# Seminar: Redesigning a Nanobody Against a Glutaredoxin Domain

Our target was a glutaredoxin domain-containing protein, and the sequence we used may be one domain of it. Glutaredoxins are small redox proteins, typically built around an active-site cysteine motif. No laboratory measurements stood behind this talk: structures and binding effects alike were computed.

Target sequence: MIKVYTTEGCPWCTKAKTYLKTKGIVFQELNIEKDEKARDEMVRKSNQRGVPVLDIDGSIIIGFNKPAIDEAINL

The binder was a nanobody, a single antibody domain that reaches its target mainly through three loops, CDR1 to CDR3. Residues were numbered straight along each chain, not by an antibody scheme.

Starting design: QVQLQESGGGLVQAGGSLRLSCAASGNTSGIYGLGWYRQAPGKEREFVAAIDWDDDPTYADSVKGRFTISRDNAKNTVYLQMNSLKPEDTAVYYCASDSNTYWGQGTQVTVSS

Predicted starting complex, target first:
């Protein structure tokens, strides 16, 4: 399961989602402004409050770290 | 810990130009891009431009064609070249990391008519 934690109007979040879509990757988007449980989950997994955060099969990636995203989706 | 420091703000006449700089220091290994945001009095903070470490820029529609974002080859400093400035561009400009975790303190840009 791949999750992307976002907020509305987040350009880096849009860039991350677009990148995954370009790679044909299906993911669940969780808006942490609308979903308090998702916010708590993201903070627990990443130990910080900024977005985007990607959870790629348990690998937690903070920000638009393209090399880490590439590593996680190729495994 | 990451520190972001903006510089280059000031007062300029409409039609003029300014160049902002954002220098990142500290443990920058987790940063894969920097962006500029701005906030005018009484308005919400808005995105201006961003560039990632593949040198792929993104611009808000309101600044396309007037602003250019670029970065130093050392990857620690990002520049915002602001041309054809308008009074509407008056704001505090903030630099932020690609995770939106780290923010600078801001630099004032004032465009007089």
């Amino acid at each position: 399961m791949i999750k992307v934690y976002t907020t509305e109007g987040c350009p880096w979040c849009t860039k991350a989602k677009t990148y995954l879509k370009t790679k044909g990757i299906v993911f669940q988007e969780l808006n942490i402004e609308k979903d308090e449980k998702a916010r708590d989950e993201m903070v627990r997994k990443s130990n910080q409050r900024g977005v985007p955060v990607l959870d790629i099969d348990g690998s937690i990636i903070i920000g638009f770290n393209k090399p880490a995203i590439d590593e996680a989706i190729n495994l | 810990q990451v520190q972001l420091q903006e510089s280059g703000g000031g007062l300029v006449q409409a039609g003029g130009s300014l160049r902002l700089s954002c220098a990142a220091s500290g443990n920058t290994s987790g940063i894969y891009g920097l962006g500029w945001y701005r906030q005018a009095p009484g308005k919400e903070r808005e995105f201006v431009a961003a560039i990632d470490w593949d040198d792929d820029p993104t611009y808000a529609d309101s600044v396309k064609g007037r602003f250019t974002i670029s970065r130093d080859n050392a990857k620690n400093t990002v520049y915002l070249q602001m041309n054809s400035l308008k009074p509407e561009d008056t704001a505090v400009y903030y630099c932020a990391s690609d995770s939106n975790t780290y923010w600078g303190q801001g630099t004032q840009v004032t465009v007089s008519s």

In the starting model, CDR2 faced the target's helices. The binder's Ala50 rested on the target's Trp12, while its Asp52 and Asp56 formed salt bridges with Lys15, and its Asp54 paired with Lys66. From CDR1, the binder's Tyr32 lay against the target's Asn65 and Pro67. In CDR3, Asp98 touched the target's Trp12 and hydrogen-bonded to the backbone of Phe64. Next to it, Ser99 bonded backbone to backbone with Val51, Asn100 reached that same Val51 backbone through its side chain, and Thr101 hydrogen-bonded to Gln48. The framework residue Phe47 sat against Pro11.

Each mutant was built on the incumbent, the best design so far. Try to guess each result as the swap is named.

## 1. A50L

The first mutant carried A50L, in CDR2. It outperformed the starting design in silico and became the incumbent. Ala50 had touched only the target's Trp12; Leu50 also reached Pro11 and Lys15. The likely reason was size: a larger greasy side chain could cover more of this partly nonpolar patch.

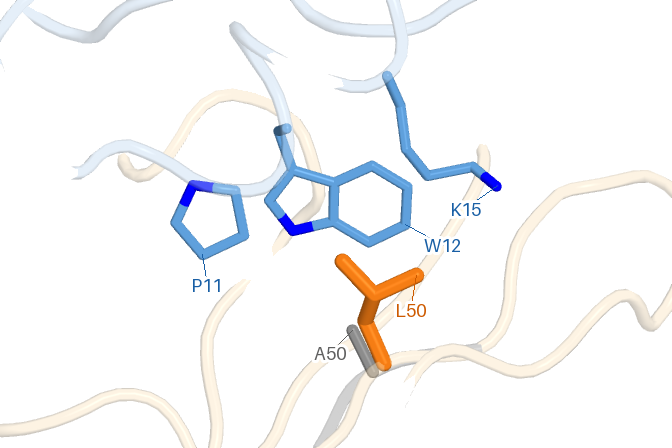
Close-up of A50L, with the old side chain in gray, the new one in orange and the target's Pro11, Trp12 and Lys15 in blue. Only one of the repeated predictions is pictured each time, with dashes for its possible hydrogen bonds; a bond that most other predictions lack is treated as absent in the text.

## 2. Y32R

Next came Y32R, in CDR1. The modelled interaction stayed about as strong, so the incumbent was kept. Arg32 still lay against the target's Asn65 and Pro67, as Tyr32 had. Elsewhere, the binder's Asp54 and Asp56 lost their salt bridges with Lys66 and Lys15, while Asp55 gained one with Lys15. Perhaps arginine's long, polar side chain was an adequate stand-in for tyrosine here.

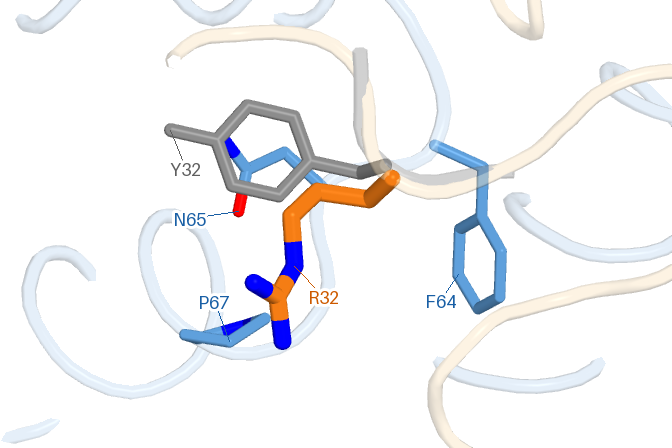
Close-up of Y32R with the target's Phe64, Asn65 and Pro67.

## 3. L50I

This swap, L50I, returned to the residue that A50L had introduced. By the model, the mutant was no more and no less likely to bind, and the incumbent stayed. Ile50 touched the same target residues as Leu50: Pro11, Trp12 and Lys15. The two side chains are equally greasy and similar in size, which probably explains the tie.

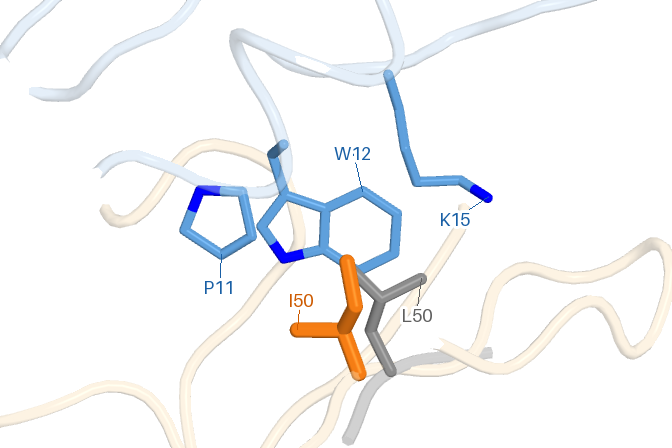
Close-up of L50I with the target's Pro11, Trp12 and Lys15.

## 4. W53Y and S97L

Two swaps arrived together: W53Y in CDR2 and S97L at the start of CDR3. The pair was expected to hurt binding badly, and the incumbent held. Trp53 had made no lasting contact, whereas Tyr53 settled against the target's Pro67. Position 97 only grazed Trp12 before and after. Meanwhile, the binder's Asp98 and Asn100 lost their hydrogen bonds to the backbones of Phe64 and Val51. Those losses may account for the drop, but the model could not say which swap caused them.

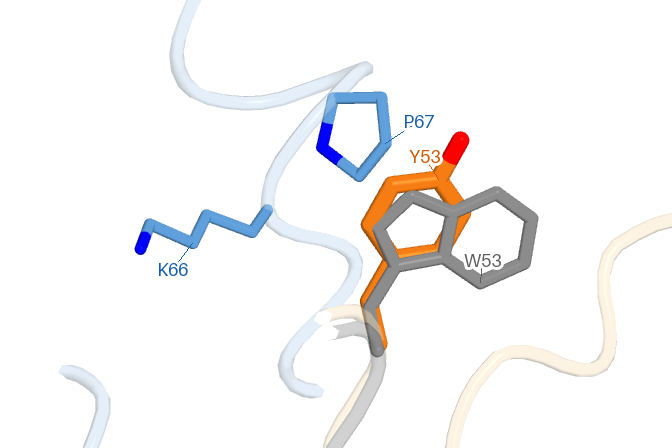
Close-up of W53Y with the target's Lys66 and Pro67.

## 5. D98S and T101K

Both swaps in this mutant fell in CDR3: D98S and T101K. Together they weakened the modelled interaction, so neither was carried forward. Ser98 kept its contact with the target's Trp12 and its bonding to the Phe64 backbone. Lys101 lay against Gln48, but the hydrogen bond Thr101 had made there was gone, as was Ser99's backbone bond with Val51. The lost bonds plausibly outweighed new contacts from the binder's Tyr32 to Phe64 and Lys66. Blame could not be divided between the swaps.

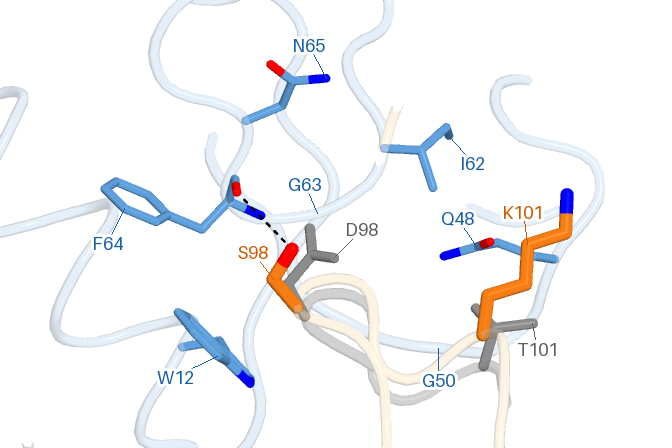
Close-up of D98S and T101K with the target's Trp12, Gln48, Gly50, Ile62, Gly63, Phe64 and Asn65.

## 6. S99Y

S99Y put a large aromatic ring in the middle of CDR3. The mutant underperformed the incumbent in silico and was dropped. Tyr99 kept the backbone bond with the target's Val51 and the contact with Ile62, and added Gly63. However, the neighboring Asn100 lost its hydrogen bond to the Val51 backbone. One inference is that the bulkier side chain disturbed its neighbor, costing more than the extra contact returned.

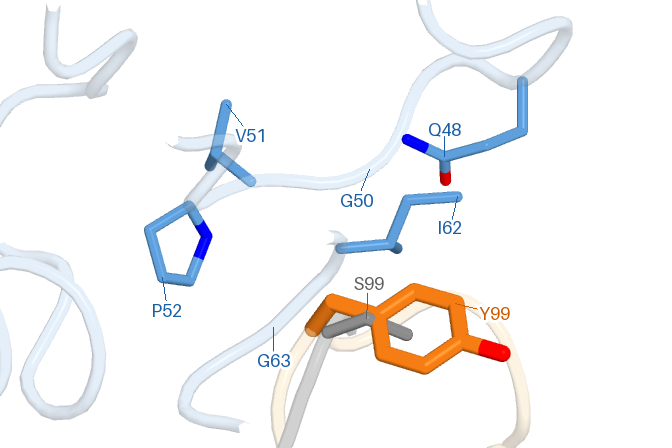
Close-up of S99Y with the target's Gln48, Gly50, Val51, Pro52, Ile62 and Gly63.

## 7. Y32L

Back in CDR1, the swap was Y32L. By the model, this mutant was much less likely to bind, and the incumbent stayed. Leu32 still touched the target's Asn65 and Pro67, so those contacts alone did not explain the fall. Unlike tyrosine, or the arginine tried earlier, leucine has no polar group to offer, which may have mattered beside Asn65. The binder's Asp98 also lost its bond to the Phe64 backbone.

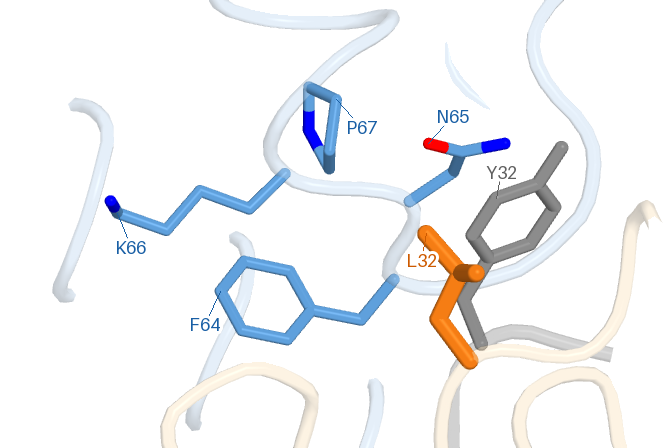
Close-up of Y32L with the target's Phe64, Asn65, Lys66 and Pro67.

## 8. D52T

D52T removed a negative charge from CDR2. The predicted strength barely moved, and the incumbent was retained. Asp52 had paired with the target's Lys15 while touching Trp12 and Phe64. Thr52 kept all three neighbors but, being uncharged, gave up the salt bridge. A new hydrogen bond from the binder's Thr58 to Lys15 may have helped to balance the loss.

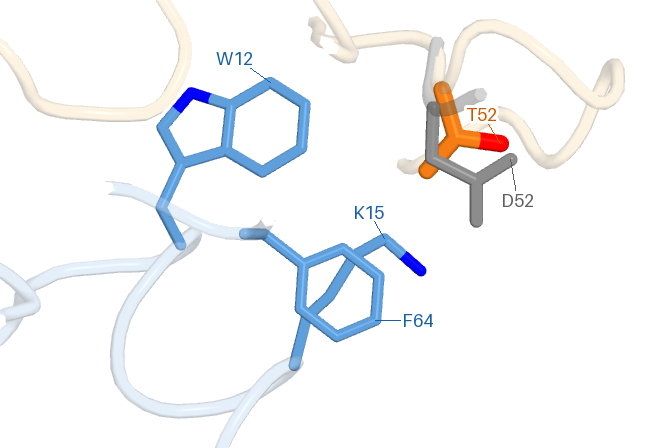
Close-up of D52T with the target's Trp12, Lys15 and Phe64.

## 9. G33S

Here a small residue became slightly larger: G33S, in CDR1. The modelled interaction got far weaker, so glycine stayed in the incumbent. Gly33 had only grazed the target's Trp12, while Ser33 rested firmly on it. Yet the binder's Asp98 and Asn100 lost their hydrogen bonds to the Phe64 and Val51 backbones. Even a small added side chain may have been too much in this tight spot.

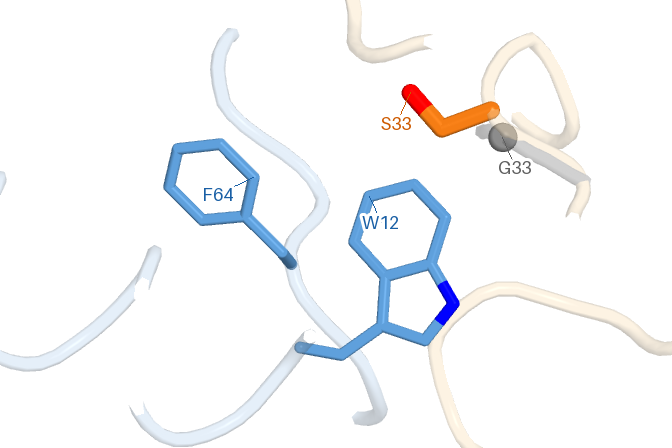
Close-up of G33S with the target's Trp12 and Phe64.

## 10. G33I

G33I tested a bulkier, greasy side chain at the same position. It, too, was expected to hurt severely, and it was discarded. The model did not settle on a reliable placement for this mutant, so there were no new contacts to interpret. The result was at least consistent with limited room beside the target's Trp12.

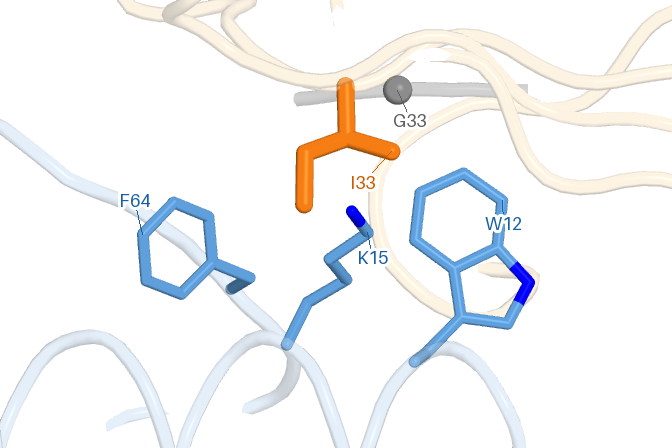
Close-up of G33I with the target's Trp12, Lys15 and Phe64.

## 11. G33Y and D54Q

This mutant combined G33Y in CDR1 with D54Q in CDR2. It fell far behind the incumbent in silico. Again, the model offered no trustworthy placement. Tyrosine added bulk where glycine had sat, and the neutral glutamine could not form the salt bridge Asp54 had made with the target's Lys66. Either change might have contributed; the pairing left that open.

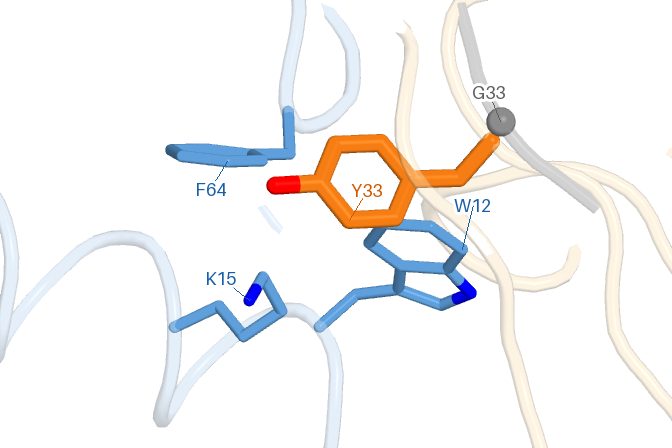
Close-up of G33Y, laid onto the earlier design's pose, with the target's Trp12, Lys15 and Phe64.

## 12. L50P

L50P revisited the CDR2 position facing Pro11, Trp12 and Lys15 on the target. The computed outcome was a steep loss, and Leu50 remained in the incumbent. No dependable arrangement emerged for the mutant. Proline is nonpolar but rigid, so it may have disturbed the local backbone as well as shortening the side chain's reach.

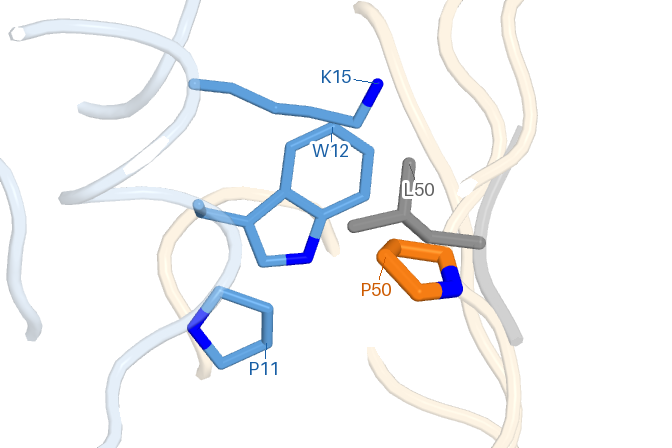
Close-up of L50P with the target's Pro11, Trp12 and Lys15.

## 13. D52Y and D98K

Two acids were replaced at once: D52Y in CDR2 and D98K in CDR3. The mutant was far less likely to bind, by the model, and the incumbent was unchanged. Its placement was too uncertain to read contacts from. In the incumbent, Asp52 had paired with the target's Lys15, and Asp98 had bonded to the Phe64 backbone. Swapping an acid for a lysine reversed a charge near a lysine-bearing surface, a plausible but unisolated cause.

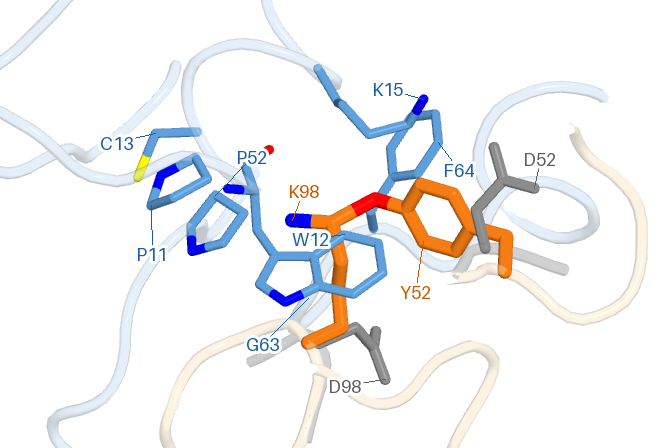
Close-up of D52Y and D98K, laid onto the earlier design's pose, with the target's Pro11, Trp12, Cys13, Lys15, Pro52, Gly63 and Phe64.

## 14. T101I

T101I changed the far end of CDR3. This mutant was predicted to bind better, and it became the incumbent. Thr101 had hydrogen-bonded to the target's Gln48; Ile101 gave up that bond and lay against the same residue instead. Broader nonpolar contact may have been worth more than the single polar one.

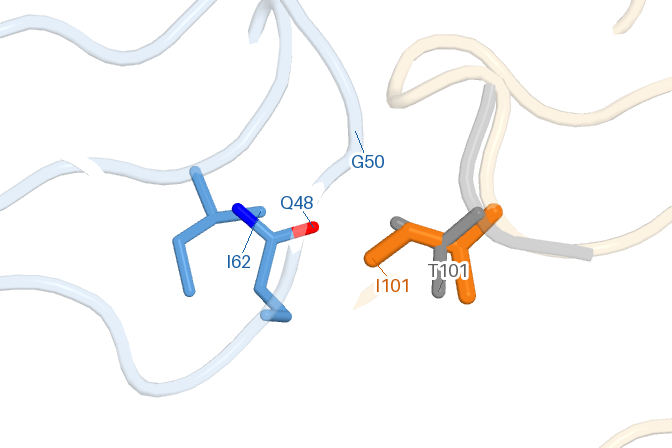
Close-up of T101I with the target's Gln48, Gly50 and Ile62.

## 15. W53D and P57T

Both swaps sat in CDR2: W53D and P57T. Together they strengthened the modelled interaction, and the pair entered the incumbent. Neither position held a lasting contact with the target, before or after. The contacts therefore did not explain the gain, and the two swaps were never separated.

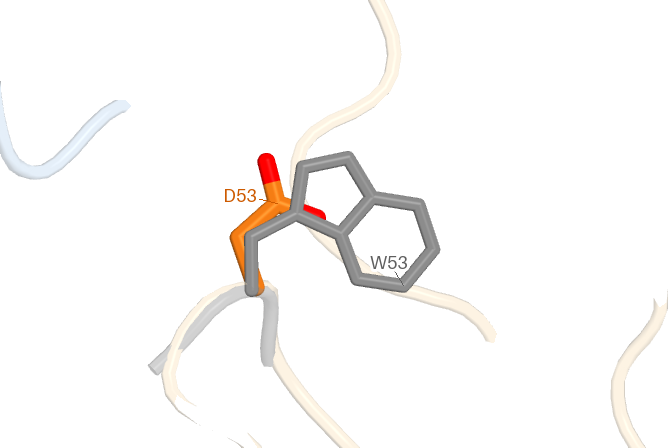
Close-up of W53D, with no target residue close enough to be drawn.

## 16. L50A

L50A put the original alanine back into the newer incumbent. The swap was expected to hurt, and leucine was kept. Ala50 held on to the target's Trp12 but lost Pro11 and Lys15, the reverse of what A50L had done. The smaller side chain probably left part of the patch uncovered.

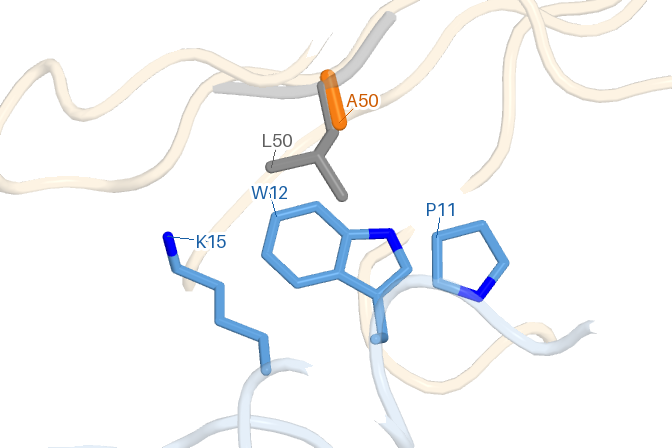
Close-up of L50A with the target's Pro11, Trp12 and Lys15.

## 17. N100I

N100I placed a greasy side chain in CDR3. The modelled interaction became much weaker, and the incumbent kept its asparagine. Asn100 had hydrogen-bonded to the target's Val51 backbone; Ile100 only brushed Val51 and Trp12. Isoleucine's side chain cannot hydrogen-bond, which likely left that backbone unsatisfied.

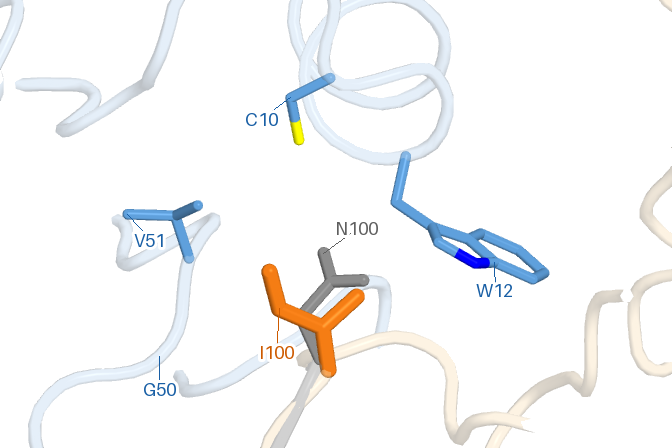
Close-up of N100I with the target's Cys10, Trp12, Gly50 and Val51.

## Where the run ended

The overall best design combined A50L, T101I, W53D and P57T, and was predicted to bind far better than the starting design.

Final design: QVQLQESGGGLVQAGGSLRLSCAASGNTSGIYGLGWYRQAPGKEREFVALIDDDDDTTYADSVKGRFTISRDNAKNTVYLQMNSLKPEDTAVYYCASDSNIYWGQGTQVTVSS

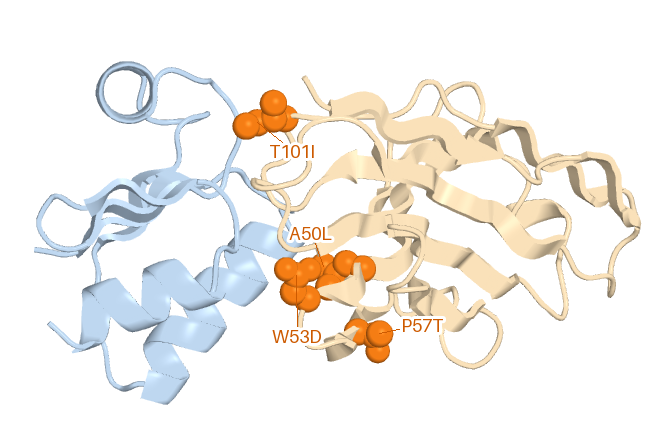
The whole final complex, with the target in pale blue, the binder in pale orange, and the side chains that differ from the start as orange spheres.

## What this target wants from a binder

The predictions favored a medium-sized, greasy side chain at position 50, against the target's Pro11, Trp12 and Lys15. Leucine and isoleucine tied, alanine was weaker, and proline was much worse. At 101, isoleucine beside Gln48 beat threonine; lysine was tested only alongside another swap.

CDR3 needed to keep its polar hold on the target's backbone. Asn100 was best left alone, since isoleucine cost a great deal, and Ser99 was preferred to tyrosine. Asp98 looked valuable for reaching Phe64, but its replacements always came with a second swap, so that advice is tentative.

In CDR1, the model favored glycine at 33: serine and isoleucine were both far worse, as was tyrosine in a paired mutant. Position 32 accepted tyrosine or arginine, but not leucine.

Acids in CDR2 suited the target's Lys15 and Lys66, though not every charge was essential: threonine matched aspartate at 52. Asp54 was never tested alone. The gain from W53D with P57T is worth keeping as a pair, with its cause still open.